The target is a DUF4183 domain-containing protein from Bacillales. Its site is a set of strands and neighbouring loops, with both nonpolar and charged side chains.

Target sequence: MPIIHRYFYIVTADLDLTNGVTLPATLFWNDNADNITEFTLFSPNGYVNLYINAVMQEGGIYTITPAALTIVPYNATLYRGTPIIIESLGFMTN

Starting 90-residue minibinder: DGEEYVGVAISKEIAKNASKEEIKEMKEKAKKIAEYIKENYGVEEAKLMPFPFEDGTVWLLAYFPFYAKSLEEAIKRAEKIFDEVLEKLN

Structure prediction before any mutation:
């Protein structure tokens, strides 16, 4: 059974993605509505999904580290209030 | 059976210039409404999070993961549930 950690952020001011954007992990809340300092990633035994405005994004438009989410250059603006959700999925042997 | 597990996120500004006490009340209401959604719509992992900004505005983030035949169906279901959430917050 997979282990799933979710992290939630709402864009506080319009973000122009033309040159990409990096969002520190400290902007996000976990499932308990607590701020976090780092994303928990399960590489190599896991993967990450990114959802922007209710839609899962293809994996090629972003990268993630424990410290930050980076969205590659894209011809769009993320408006204030846009939800961004990260799912970090891990598969542990027990 | 031909269904996928789909998470739908919806957000909306629900307050301007909210006080710390009003934000606390919104958080408590949101927790109760989320339990109602889990029990009455079967959305076990539903989340409702009032997200306060520094300028006093509050946005409600709703996350509804469930099984649906398509993304379009999932969005329509989530929007209907979200409308009820907004009614209950008022």
């Amino acid at each position: 059974m997979p282990i799933i950690h979710r992290y939630f952020y709402i864009v506080t001011a319009d973000l122009d993605l033309t040159n990409g954007v990096t969002l520190p992990a400290t902007l996000f809340w976990n499932d308990n509505a607590d701020n976090i300092t780092e994303f928990t990633l399960f590489s190599p035994n896991g993967y990450v999904n990114l959802y922007i405005n209710a839609v899962m994004q293809e994996g090629g438009i972003y990268t993630i580290t424990p410290a930050a989410l980076t969205i590659v250059p894209y011809n769009a603006t993320l408006y204030r209030g846009t939800p961004i959700i990260i799912e970090s999925l891990g598969f542990m042997t027990n | 059976d031909g269904e996928e597990y789909v998470g739908v996120a919806i957000s909306k500004e629900i307050a301007k210039n909210a006080s710390k006490e009003e934000i606390k009340e919104m958080k408590e209401k949101a927790k109760k409404i989320a339990e109602y959604i889990k029990e009455n719509y079967g959305v076990e992992e539903a989340k409702l999070m009032p997200f306060p900004f520094e300028d006093g505005t509050v946005w409600l983030l709703a996350y509804f993961p469930f099984y649906a035949k398509s993304l379009e169906e999932a969005i329509k279901r989530a929007e209907k549930i979200f409308d009820e959430v907004l009614e209950k917050l008022n």

All structures and binding outcomes here are computed, and none is measured. Each design mutates the template, meaning the best binder so far.

Q: Binder S11 hydrogen-bonds to the target's G81 backbone, and binder L61 rests on target F8, I10 and P83. Does S to E at position 11, with L to I at position 61, enhance predicted affinity?

A: No, it is greatly diminished, and the template stays. The binder cannot be placed reliably, so contacts offer no explanation, and neither mutation can be singled out.

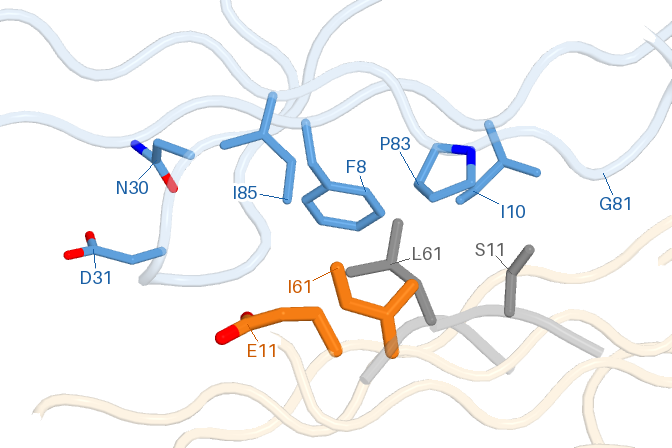
S to E at position 11 and L to I at position 61, old side chains gray and new orange, with target F8, I10, G81 and P83 in blue. These views use one predicted model apiece and draw its polar contacts as dashes; the text counts only contacts that most of the models share.

Q: Binder G7 grazes target A54, and binder F51 lies against target Y9, I10 and W29. Is it correct that G to L at position 7, with F to I at position 51, outperforms the template in predicted binding?

A: Incorrect; it is on par, and neither is kept. L7 reaches target Y51, while I51 keeps I10 and W29 but loses Y9. The effects may be small or may cancel.

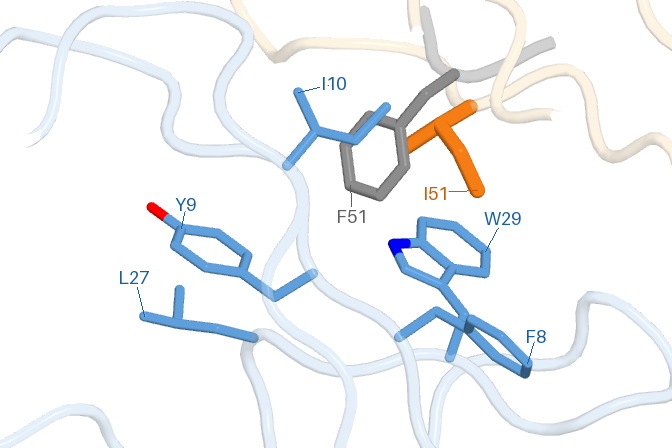
F to I at position 51, near target Y9, I10 and W29.

Q: Binder W59 contacts target I10, R80 and G81. Is W to F at position 59 favourable or unfavourable for predicted binding?

A: Neither; it looks neutral, and W59 stays. Phenylalanine touches the same residues, suggesting that a smaller ring suffices.

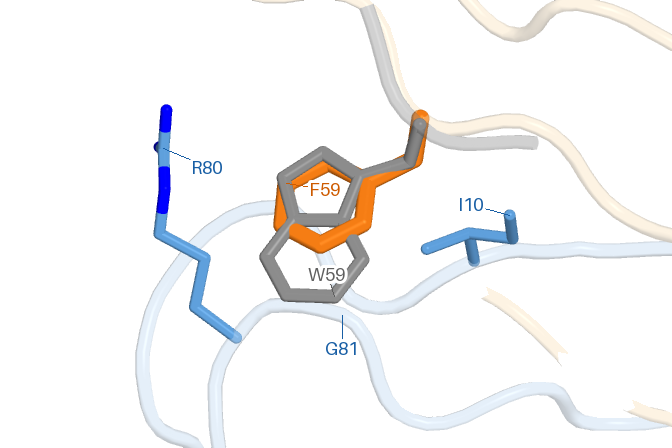
W to F at position 59, beside target I10, R80 and G81.

Q: Binder A9 nestles against target P83 and I85. Does A to H at position 9 enhance modelled affinity?

A: No, it is diminished, and A9 stays. No dependable bound arrangement emerges; histidine may be too bulky or polar for this spot.

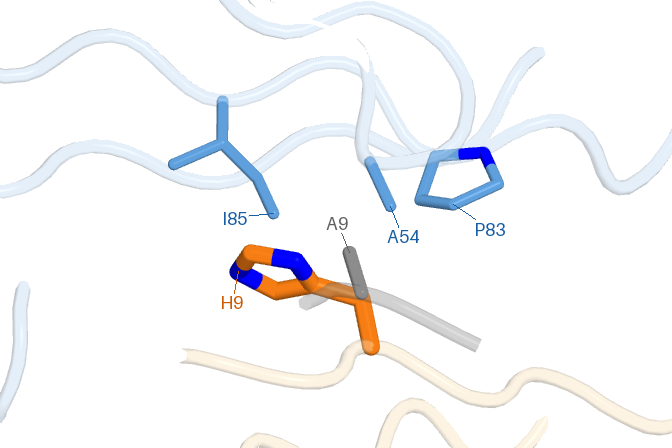
A to H at position 9, near target A54, P83 and I85.

Q: Binder G7 skims target A54, and binder P65 has no lasting target contact. Is it correct that G to L at position 7, with P to R at position 65, outperforms the template?

A: Correct; predicted binding improves, and both enter the template. L7 meets target Y51 and R65 forms a salt bridge with target E87, though binder A9 loses target I85. The charge pair plausibly helps, but neither mutation is tested alone here.

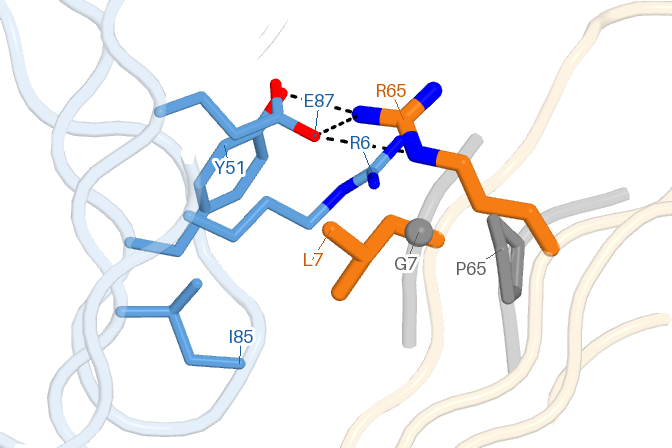
G to L at position 7 and P to R at position 65, with target Y51 and E87.

Q: Binder F53 sits against target I10, T12 and R80. Is F to Q at position 53 favourable or unfavourable for computed binding?

A: Unfavourable, so F53 stays. Glutamine only brushes I10 and T12. Contacts gained by binder K47 and W59 apparently cannot replace the ring's broad packing surface.

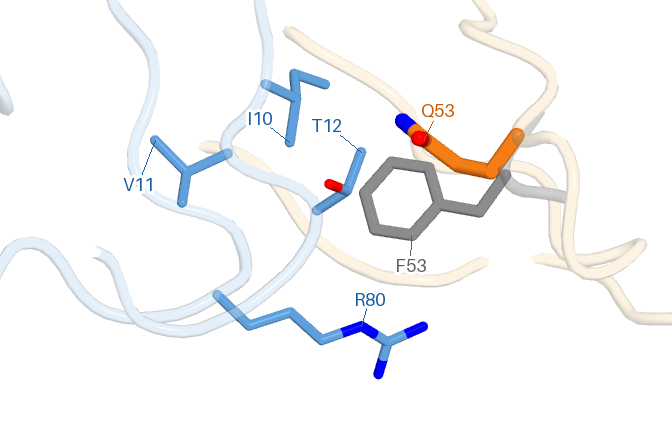
F to Q at position 53, beside target I10, T12 and R80.

Q: Binder K47 leans on target D31. Does K to I at position 47 enhance predicted affinity?

A: Yes, it is enhanced, and I47 joins the template. Isoleucine packs against target F8, whose ring probably suits a nonpolar neighbour. Elsewhere, binder K31 gains a hydrogen bond to target N32.

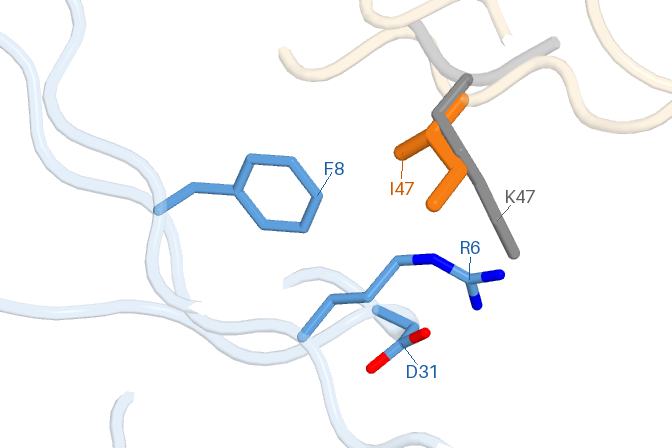
K to I at position 47, near target R6, F8 and D31.

Q: Binder S11 bonds to the target's G81 backbone, and binder M49 touches target F8, W29 and A33. Is it correct that S to T at position 11, with M to L at position 49, outperforms the template?

A: Correct; it is predicted to bind better, and both carry forward. T11 keeps the hydrogen bond and adds packing against target I10 and P83, L49 keeps methionine's partners, and binder K27 now bonds to the target's A33 backbone. Threonine's extra methyl, leucine's lower flexibility or both may help.

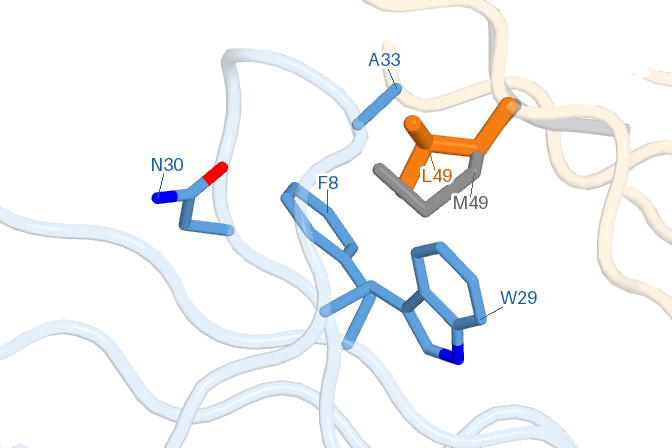
M to L at position 49, among target F8, W29 and A33.

Q: Binder Y63 hydrogen-bonds to target R6 and E87 and packs against R6, F8 and I85. Binder R65 bonds to target Y51 and pairs with E87. Is Y to R at position 63, with R to K at position 65, favourable or unfavourable?

A: Strongly unfavourable for predicted binding; both are dropped. Each new side chain pairs with target E87 but brings positive charge near target R6. Repulsion and the lost aromatic packing could both contribute.

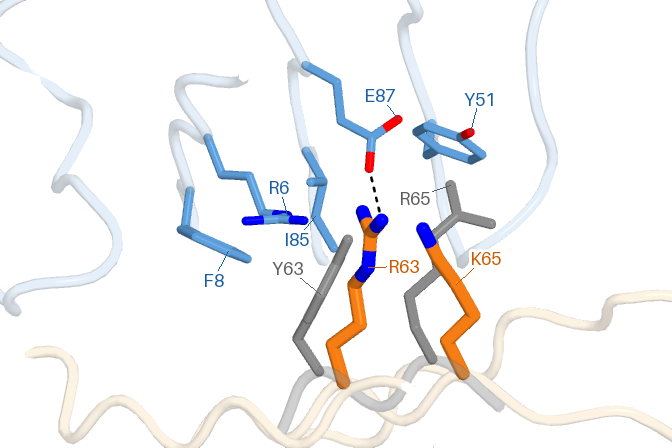
Y to R at position 63 and R to K at position 65, near target R6 and E87.

Q: Binder F51 contacts target Y9, I10 and W29. Does F to V at position 51 enhance modelled affinity?

A: Yes, it is enhanced, and V51 enters the template. Valine retains I10 and W29, while binder L7 regains target A54 and binder W59 regains target R80. A smaller residue may let the binder settle, although isoleucine here, in an earlier paired design, brings no gain.

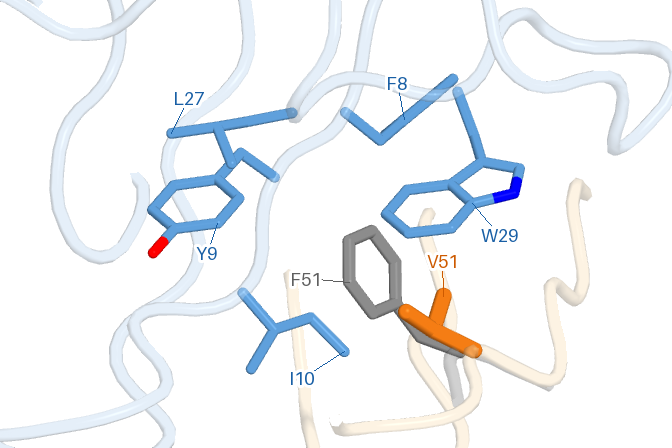
F to V at position 51, beside target Y9, I10 and W29.

Q: Binder R65 hydrogen-bonds to target Y51 and forms a salt bridge with target E87. Is it correct that R to L at position 65 outperforms the template?

A: Incorrect; it underperforms in predicted binding, and R65 stays. Leucine finds no stable partner, and binder E45 loses its bridge to target R6. Arginine's polar contacts therefore seem to matter.

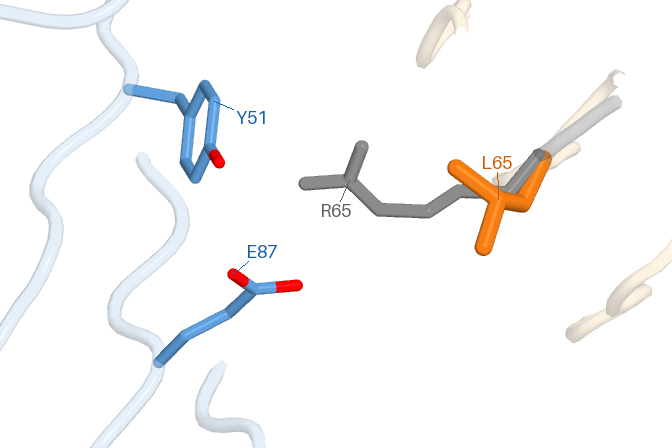
R to L at position 65, with target Y51 and E87.

Q: Binder W59 covers target I10, R80 and G81. Is W to E at position 59 favourable or unfavourable for computed binding?

A: Unfavourable, so W59 stays. Glutamate scarcely reaches I10 and makes no salt bridge with R80. Since phenylalanine is tolerated, ring packing probably matters more here than opposite charge.

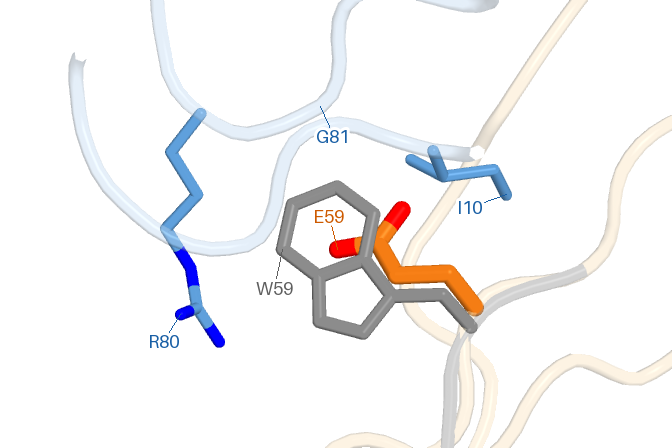
W to E at position 59, near target I10, R80 and G81.

Q: Binder E45 forms a salt bridge with target R6. Does E to K at position 45 enhance predicted affinity?

A: No, it is comparable, and E45 stays. Lysine lies against R6 despite their like charges, suggesting that this bridge contributes little.

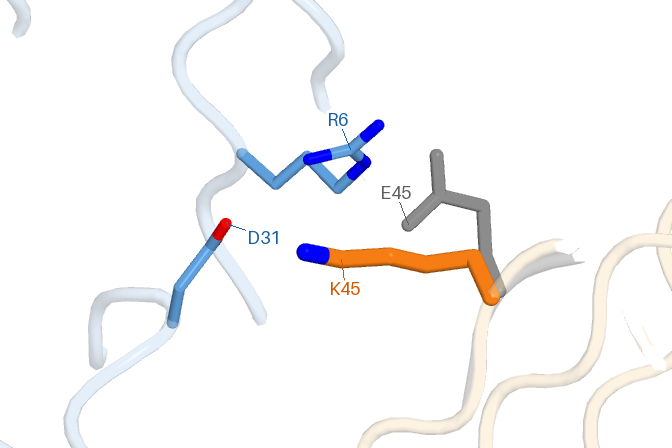
E to K at position 45, beside target R6 and D31.

Q: Binder L7 packs against target Y51 and A54. Is it correct that L to E at position 7 outperforms the template?

A: Incorrect; predicted binding is far weaker, and L7 stays. Glutamate sits near the negative target E87, which loses its hydrogen bond from binder Y63. Repulsion likely unsettles this polar network, compounding the lost packing.

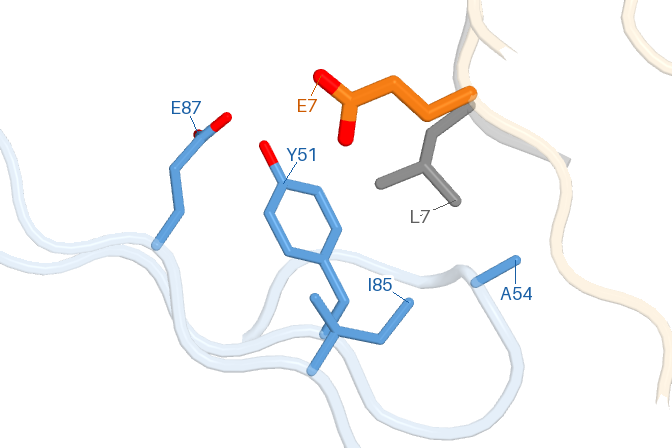
L to E at position 7, near target Y51, A54 and E87.

Q: Binder L49 touches target F8 and A33, and binder R65 engages target Y51 and E87. Is L to A at position 49, with R to P at position 65, favourable or unfavourable?

A: Strongly unfavourable for modelled binding; neither is kept. A49 retains only F8, and P65 merely grazes target R6. Reduced packing and lost polar bonds may both contribute.

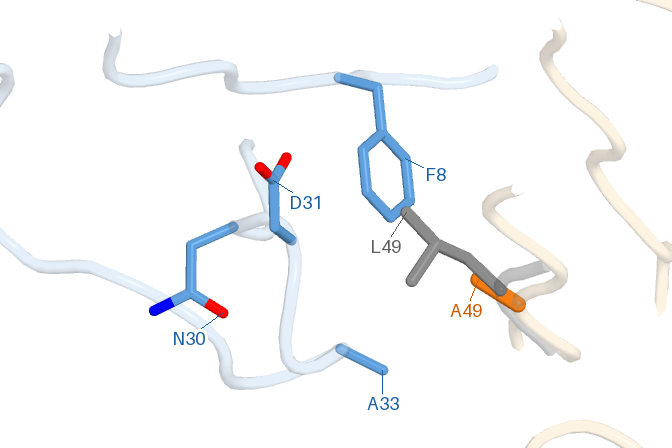
L to A at position 49, with target F8 and A33.

Q: Binder L61 rests on target F8 and I10. Does L to Y at position 61 enhance predicted affinity?

A: No, it is greatly diminished, and L61 stays. Tyrosine adds contacts with target Y9, P83 and I85 and bonds to the target's I84 backbone. These gains do not explain the drop; perhaps the ring crowds the interface.

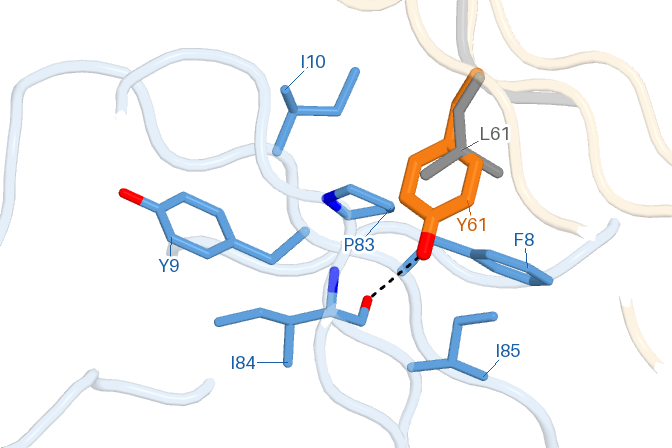
L to Y at position 61, among target F8, I10, P83 and I84.

The best design is the template formed by V entering at position 51, which also carries L7, T11, I47, L49 and R65. It is predicted to bind far better than the start, with a confidently modelled interface.

Final sequence: DGEEYVLVAITKEIAKNASKEEIKEMKEKAKKIAEYIKENYGVEEAILLPVPFEDGTVWLLAYFRFYAKSLEEAIKRAEKIFDEVLEKLN

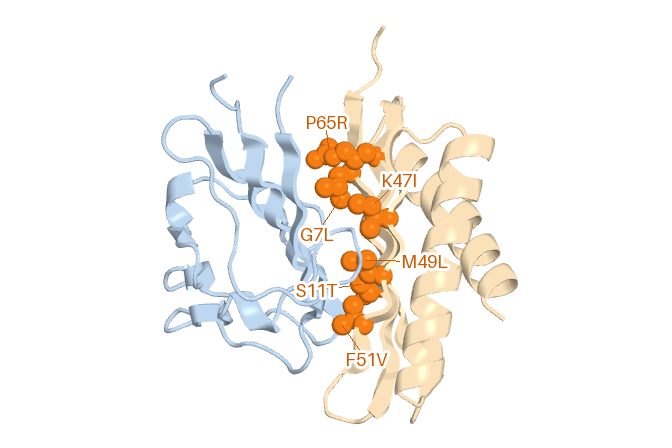
The whole final complex, target pale blue and binder pale orange, with side chains that differ from the start as orange spheres.

Against this target, the predictions favour nonpolar binder strands covering target F8, I10, W29 and P83. On the binder, that means medium-sized aliphatic residues at 47, 49 and 61, valine at 51, alanine at 9 and aromatic rings at 53 and 59. Threonine at 11 offers both packing and a hydrogen bond, though its benefit is seen only together with L49. Around target Y51 and E87, they favour binder leucine at 7, tyrosine at 63 and arginine at 65, while position 45 tolerates either charge.

The predictions argue against glutamate at binder positions 7 and 59, glutamine at 53, bulky rings at 9 and 61, and giving up arginine at 65. Fit appears to matter more than simply adding contacts.